The starting design is a nanobody (VHH) modelled against a Streptomyces metalloprotease, possibly just one domain of it.

Target: MRIEIRRTGGFTGIERRAEVDTSGRPDAGDWHTLTEQAVATAPGTPPAGVPDGFRYQITVEDQGRSRTVYCADPRLTDEQRELITRVLKEGA

Starting nanobody: QVQLVESGGGLVQPGGSLRLSCAASGFTFGYYPMGWYRQAPGKQRELVARFLGLGFARYADSVKGRFTISGDNAKNTVYLQMNSLKPEDTAVYYCNAQEGRIFSTEPGPDYWGQGTQVTVSS

Co-folded model of the target and the binder:
């Protein structure tokens, strides 16, 4: 399963992108659990956000299936924040 | 068929500790996030702790710092370590698993254990 994060906004306005491929990883199940919880409450359309806040696009792809959801500061769930942080830190 | 087996409930004095266990079997597809809920008489069932993977967990505010959820994904087992128990923690504790459906607009089914009674009393 591929998990992509696109972050936009913030003070600088610089877009950041990272992705994780969980295929063949020993921790794939943990990534899938966290991803499922993060996307369950996220809308399929971009929220307005706040001035100088970050906005996030989460794209998940597996076996020819794809889902894209959105979330934004300051209303991230704990699951969304954890997933975003992990993908931006550990992704390519 | 999915089955959840709970153990570890009982009667304990205030300030005491208990450890609950839940073993799950019969999962067929996908990932099944697991957690603990509780229900006191006359109250709605509430989340206690949910195991979110990658060492991350969510807790109800009322149990933070006292309760710890842990899991063994290879064994489909979650544990709830309950320390510094208070009379307000008296409830039936339920193990939950929900089939993960990342690519569906419909949530997967919930599976529930029968519950285990925890009573905190002098």
């Amino acid at each position: 399963m591929r998990i992509e994060i696109r972050r936009t906004g913030g003070f600088t306005g610089i877009e950041r992108r990272a992705e994780v491929d969980t295929s063949g990883r020993p921790d794939a199940g943990d990534w899938h659990t966290l991803t499922e919880q993060a996307v369950a409450t996220a809308p399929g359309t971009p929220p307005a956000g706040v001035p100088d806040g970050f906005r996030y696009q989460i794209t998940v792809e597996d076996q020819g299936r794809s889902r894209t959801v959105y979330c934004a500061d300051p209303r991230l769930t704990d699951e969304q924040r954890e997933l975003i942080t992990r993908v931006l830190k550990e992704g390519a | 068929q999915v089955q959840l087996v709970e153990s570890g409930g009982g009667l304990v004095q205030p300030g005491g500790s208990l450890r609950l266990s839940c073993a799950a079997s019969g999962f067929t597809f996908g990932y099944y996030p697991m957690g603990w809920y509780r229900q006191a008489p006359g109250k709605q069932r509430e989340l206690v702790a949910r195991f979110l993977g990658l060492g991350f967990a969510r807790y109800a505010d009322s149990v933070k710092g006292r309760f710890t959820i842990s899991g063994d994904n290879a064994k489909n087992t979650v544990y709830l370590q309950m320390n510094s128990l208070k009379p307000e923690d008296t409830a039936v504790y339920y193990c939950n698993a929900q089939e993960g459906r990342i690519f569906s607009t419909e949530p997967g089914p919930d599976y529930w254990g029968q519950g285990t009674q925890v009573t905190v009393s002098s």

Every structure and binding effect here is computed, and none is measured. Numbering runs sequentially along each chain, without an antibody scheme.

CDR1 and CDR2 lie along the target helix from Ala28 to Gln37, with CDR2 also reaching a second helix bearing Glu79, Glu82 and Arg86. In CDR3, the binder's Ile102 and Phe103 rest against the target strands around Val60 and Arg67. Each round modifies the best design so far, called the reference.

## Round 1: L54F/G100I

The binder's Leu54 packs against target Asp30, Trp31 and Arg86, while Gly100 grazes Glu36. With L54F/G100I, the complex is predicted to form about as readily, so neither change is kept. Phe54 additionally reaches target Asp27 and Leu34, and Ile100 covers His32, Thr33 and Glu36. Lost contacts at binder Pro33 and Phe56 may offset this.

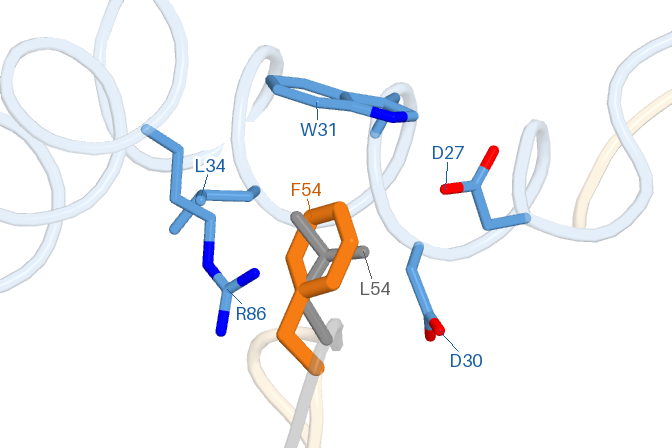
L54F beside target Asp30, Trp31 and Leu34, with the old side chain gray, the new one orange and target residues blue. Dashes in these pictures mark polar contacts in a single prediction; the text follows the consensus of the predictions, so the two can differ.

## Round 2: Y31K/R101L/I102T

Tyr31 rests on target Gly29 and His32, Arg101 brushes Glu36 and Arg67, and Ile102 packs against Met1, Glu36 and Val60. Y31K/R101L/I102T appears highly detrimental to predicted binding, leaving no reliable pose. Threonine is smaller and more polar than isoleucine and may fit that greasy patch poorly, though any of the changes could be responsible.

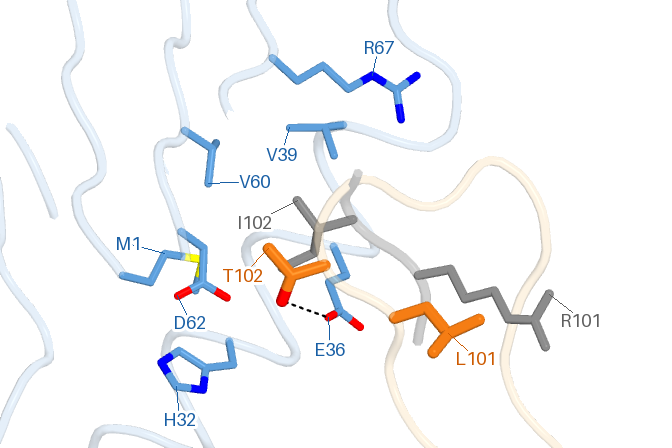
I102T and R101L with target Met1, Glu36, Val60 and Arg67.

## Round 3: L54E/R58Y/R101F

Leu54 sits by target Asp30 and Trp31, Arg58 forms a salt bridge with Glu79, and Arg101 skims Glu36. The L54E/R58Y/R101F variant is expected to bind far less strongly and has no dependable placement. Putting a carboxylate near target Asp30 while removing a salt bridge plausibly suits this acidic surface badly.

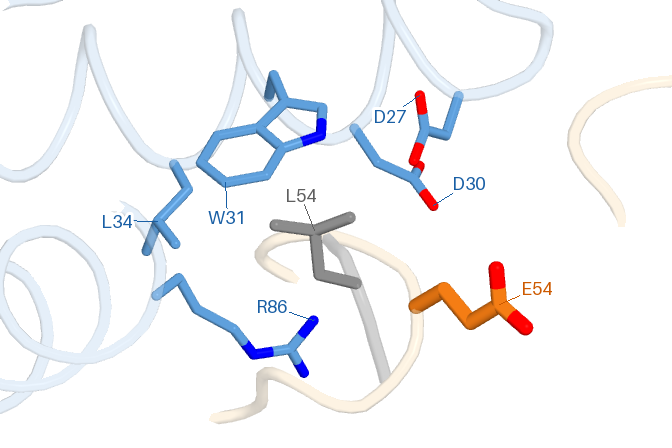
L54E laid onto the reference pose, near target Asp27, Asp30 and Trp31.

## Round 4: G53Y/G100I

Both glycines touch the target lightly, Gly53 at Asp30 and Thr33, Gly100 at Glu36. With G53Y/G100I, the complex is predicted to form much less readily, and its pose is uncertain. Ile100 was accommodated in round 1, so Tyr53 or the pairing may be awkward in this background.

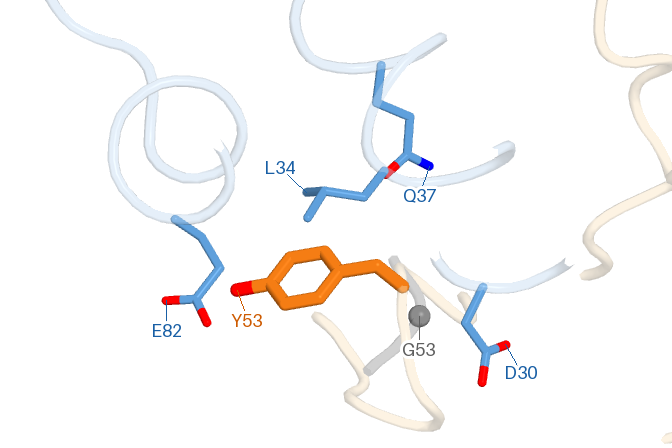
G53Y with target Asp30, Leu34, Gln37 and Glu82.

## Round 5: Y32W/L54F/T105D

Tyr32 and Thr105 have no steady target contact, and Leu54 lies against target Asp30, Trp31 and Arg86. Y32W/L54F/T105D appears beneficial to predicted binding and becomes the reference. Phe54 again extends to target Asp27 and Leu34, Asp105 forms a salt bridge with Arg67, and Trp32 just reaches Thr33. Broader packing and the charge pair could both contribute.

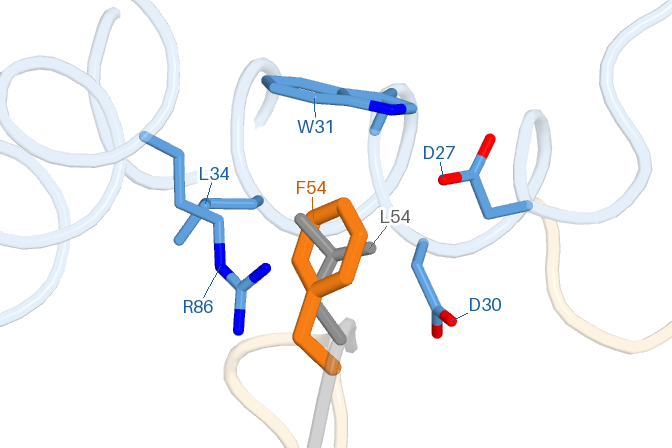
L54F with target Asp27, Asp30, Trp31, Leu34 and Arg86.

## Round 6: P33I/F51K/I102K

The binder's Pro33 packs on target Thr33, Glu36 and Gln37, Phe51 makes a backbone hydrogen bond to Gln37, and Ile102 sits against Met1 and Val60. The P33I/F51K/I102K variant is predicted to bind far less strongly, with no settled pose. Burying lysine at 102 may be costly, and the other changes could disturb loop shape.

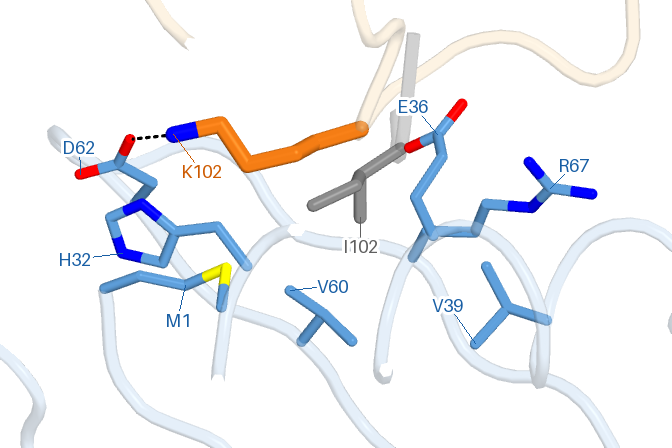
I102K with target Met1, Glu36, Val60 and Arg67.

## Round 7: F56Y/R101K

Phe56 packs on target Glu82, and Arg101 has a backbone hydrogen bond to Glu36. With F56Y/R101K, the complex is expected to form about as readily, so the reference stays. Both contacts survive, presumably because these swaps preserve the aromatic ring and the positive charge.

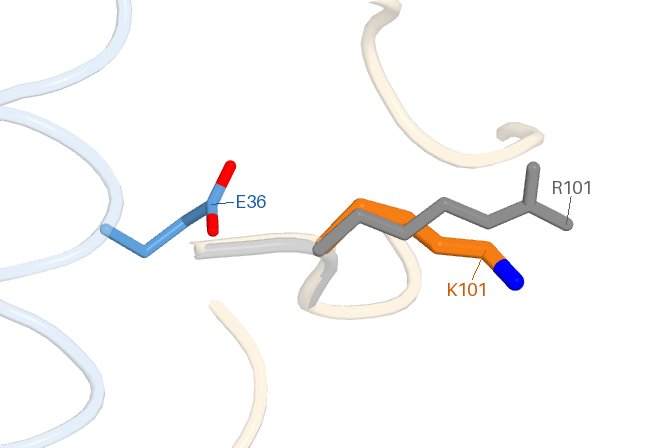
R101K beside target Glu36.

## Round 8: Y31R/G53P/G100S

Tyr31 covers target Ala28, Gly29 and His32, while Gly53 and Gly100 skim the same helix. Y31R/G53P/G100S appears very damaging to predicted binding, and no credible pose emerges. Losing a flat ring against the helix could matter, as could proline's restriction of the CDR2 backbone.

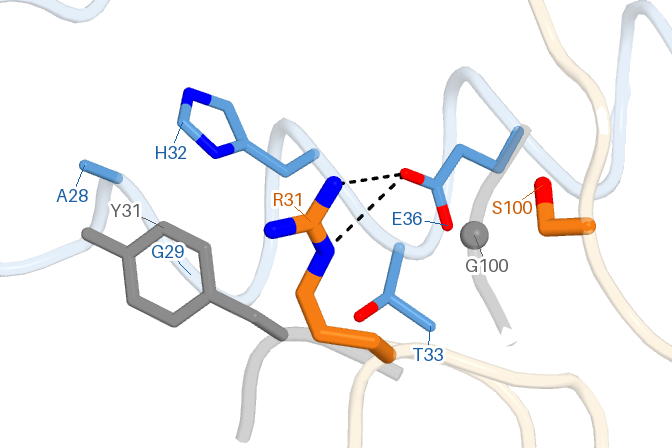
Y31R and G100S with target Ala28, Gly29, His32 and Glu36.

## Round 9: G100L/R101Q/D105F

Gly100 grazes target Glu36, Arg101 makes a backbone hydrogen bond to it, and Asp105 pairs with Arg67. The G100L/R101Q/D105F variant is predicted to bind less strongly and is dropped. Leu100 packs on target His32 and Glu36, and Gln101 keeps the hydrogen bond, but Phe105 hardly reaches Arg67. The missing salt bridge is a plausible cost, and binder Tyr31 also loses target His32.

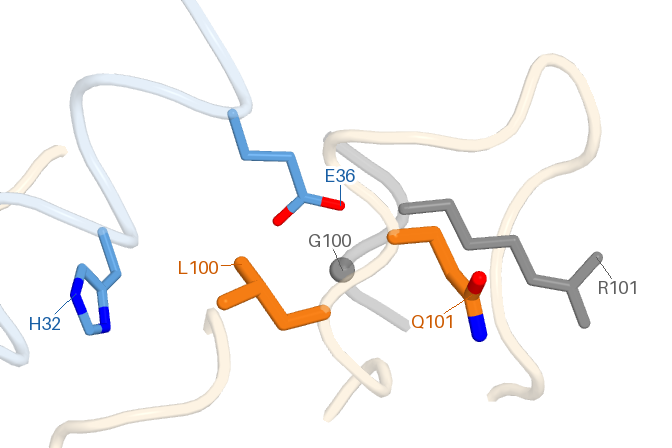
R101Q and G100L with target His32 and Glu36.

## Round 10: L52V/G100D/D105L

Leu52 packs on target Glu79, Gly100 lies near Glu36, and Asp105 bridges to Arg67. With L52V/G100D/D105L, the complex is expected to form far less readily, and it cannot be placed reliably. Asp100 may repel target Glu36, while leucine at 105 cannot supply the charge pair.

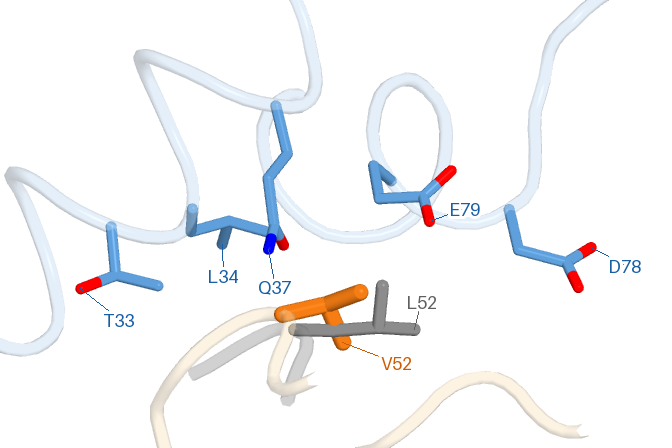
L52V with target Leu34, Gln37 and Glu79.

## Round 11: G53Y/Q98R

Gly53 brushes target Asp30 and Thr33, and Gln98 has no steady contact. G53Y/Q98R appears beneficial to predicted binding and becomes the reference. Tyr53 packs on target Leu34 and Glu79, apparently spanning the two helices. Arg98 has no steady partner, though its charge may suit the acidic surroundings. Tyr53 also featured in round 4, so its effect seems to depend on the accompanying residues.

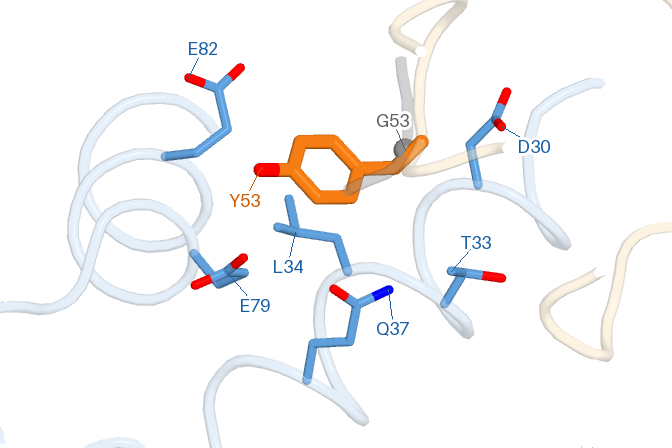
G53Y with target Asp30, Leu34 and Glu79.

## Round 12: Y53E/F56R/D105W

Tyr53 rests on target Leu34 and Glu79, Phe56 skims Glu82 and Arg86, and Asp105 pairs with Arg67. The Y53E/F56R/D105W variant is predicted to bind much less strongly. Glu53 packs on target Asp30, Thr33 and Leu34, Arg56 finds no steady partner, and Trp105 merely packs on Arg67. Like charges meeting at Asp30 and the lost salt bridge are likely contributors.

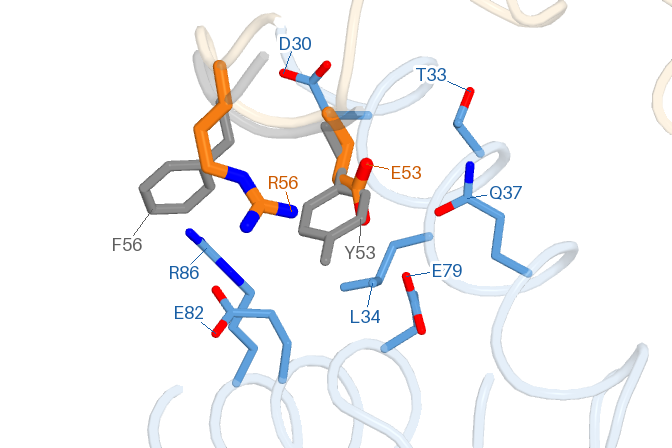
Y53E and F56R with target Asp30, Leu34, Glu79 and Glu82.

## Round 13: Y31R/G100E/I102Y

Tyr31 covers target Ala28, Gly29 and His32, Gly100 grazes His32 and Glu36, and Ile102 nestles among Met1, Thr35 and Val60. With Y31R/G100E/I102Y, the complex is predicted to form far less readily, without a trustworthy pose. Tyrosine may be too bulky at 102, and Glu100 would put another acid near target Glu36.

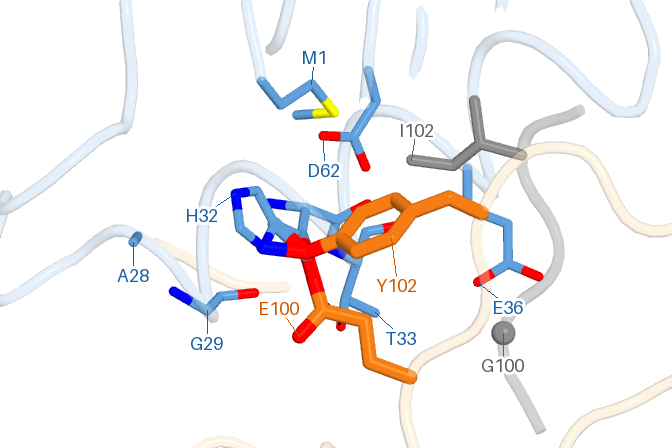
I102Y and G100E with target Met1, His32 and Glu36.

## Round 14: Y53G/F54G/D105T

Tyr53 and Phe54 share target Leu34, Phe54 also covers Trp31, and Asp105 bridges to Arg67. Y53G/F54G/D105T appears detrimental to predicted binding and is not kept. All three replacements make only glancing contact. Binder Gly30 and Pro33 regain contacts on the helix, but these seem insufficient to replace the rings and the salt bridge.

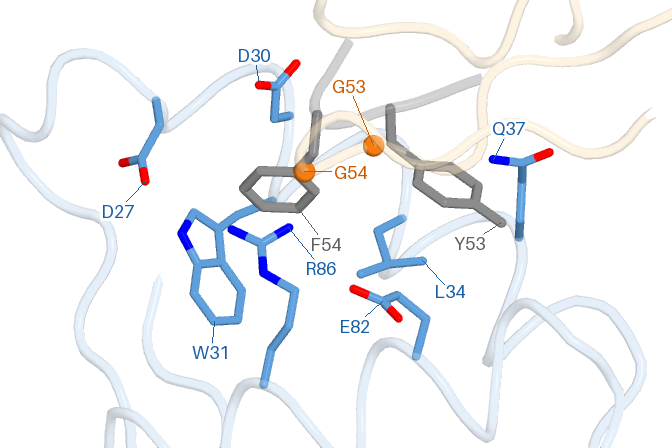
F54G and Y53G with target Asp30, Trp31, Leu34 and Arg86.

## Round 15: Y53G/F54L/P107G

Tyr53 and Phe54 pack around target Leu34, while Pro107 has no steady contact. The Y53G/F54L/P107G variant is expected to bind far less strongly, with no convincing pose. The starting design docked with Gly53 and Leu54, so lost packing is an incomplete explanation. Glycine at 107 may also loosen CDR3.

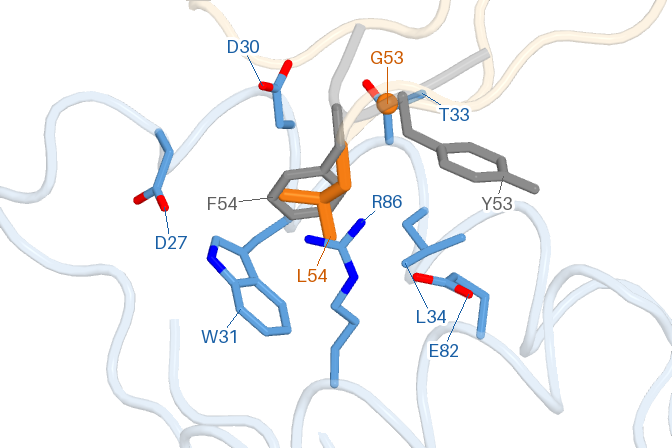
F54L and Y53G with target Asp30, Trp31 and Leu34.

## Round 16: Y31G/I102M/S104P

Tyr31 lies on target His32, Ile102 packs by Met1 and Val60, and Ser104 makes a backbone hydrogen bond to Arg67. With Y31G/I102M/S104P, the complex is predicted to form much less readily, and its placement is unresolved. Glycine removes the ring, methionine is more flexible than isoleucine, and proline lacks a backbone NH, so each could contribute.

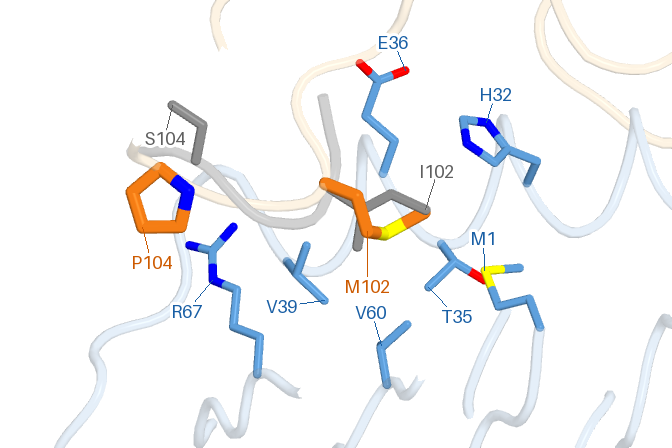
I102M and S104P with target Met1, Val60 and Arg67.

## Round 17: L52E/Y53R

Leu52 brushes target Thr33 and Gln37, and Tyr53 packs on Leu34 and Glu79. L52E/Y53R appears strongly detrimental to predicted binding, giving no reliable pose. Despite the acids nearby, two charged side chains may be poor cover for the target's hydrophobic Leu34.

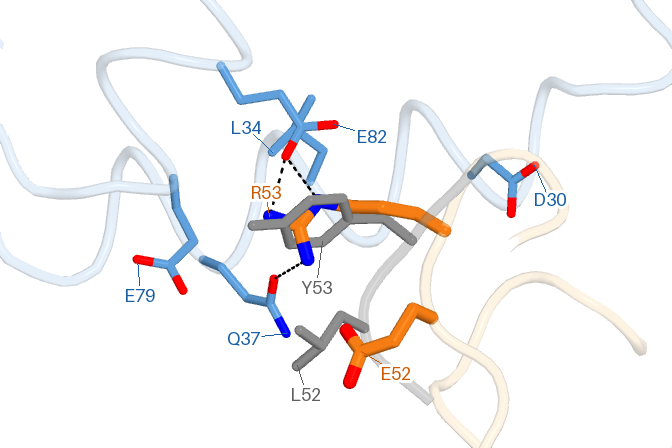
Y53R and L52E with target Leu34, Gln37 and Glu79.

## Round 18: G30D/R101L

The binder's Gly30 grazes target Gly29, Asp30 and Thr33, and Arg101 skims Glu36 and Arg67. The G30D/R101L variant is predicted to bind far less strongly and finds no dependable pose. Such light contacts explain little, but both changes make the binder more negative against an acidic helix.

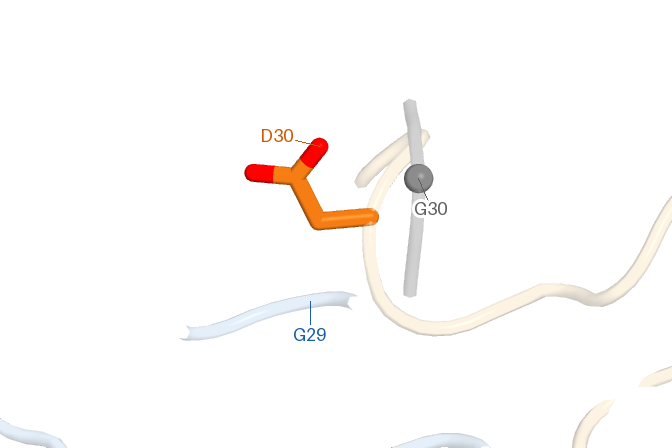
G30D laid onto the reference pose, beside target Gly29.

## Round 19: R50S/A57K/G100I

Arg50 and Ala57 have no steady contact in this reference, and Gly100 grazes target His32 and Glu36. With R50S/A57K/G100I, the complex is expected to form more readily, and all three changes are kept. Ile100 packs on target His32, Thr33 and Glu36, and binder Tyr53 gains target Asp30. Ser50 and Lys57 find no steady partners. Isoleucine plausibly fills space against the helix, but rounds 1 and 4 suggest that any benefit depends on context.

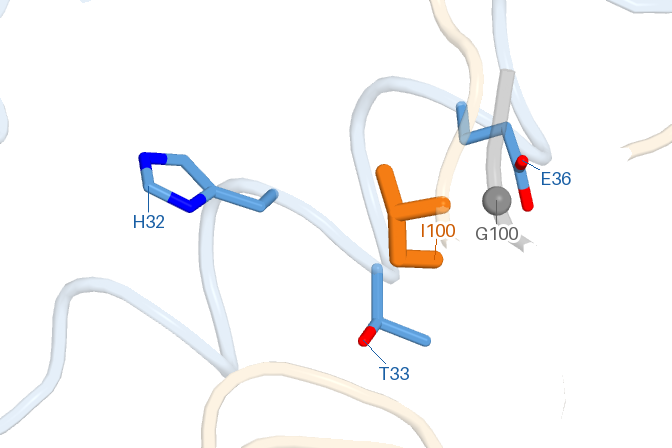
G100I with target His32, Thr33 and Glu36.

## The final design and what the target favors

The best design overall carries Y32W/R50S/G53Y/L54F/A57K/Q98R/G100I/T105D. It is predicted to bind far better than the start, with moderate confidence in the modelled interface.

Final nanobody: QVQLVESGGGLVQPGGSLRLSCAASGFTFGYWPMGWYRQAPGKQRELVASFLYFGFKRYADSVKGRFTISGDNAKNTVYLQMNSLKPEDTAVYYCNAREIRIFSDEPGPDYWGQGTQVTVSS

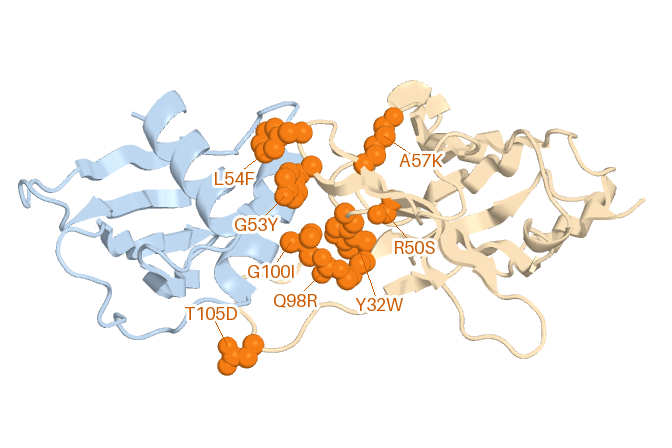
The whole final complex, with the target pale blue, the binder pale orange and side chains that differ from the start as orange spheres.

Every round combined changes, so individual roles remain inferences. The predictions favor aromatic and aliphatic cover along the target's first helix: binder Tyr31 over Ala28 and His32, Pro33 on Thr33, Tyr53 across Leu34 and Glu79, Phe54 against Trp31 and Leu34, and Ile100 over His32, Thr33 and Glu36. Toward the strands, they favor Ile102 by target Met1 and Val60, with Phe103, which was never varied, spread over the neighboring strand surface.

Charge seems most useful beside an opposite charge. Binder Arg98 forms a salt bridge with target Glu36 in the final model, and lysine is tolerated in place of Arg101. Every variant replacing Asp105 fared worse, although its bridge to target Arg67 is not among the final model's main contacts.

The predictions argue against acids at binder positions 30, 52, 53, 54 and 100, which face an already acidic surface, and against replacing Tyr31 or Ile102.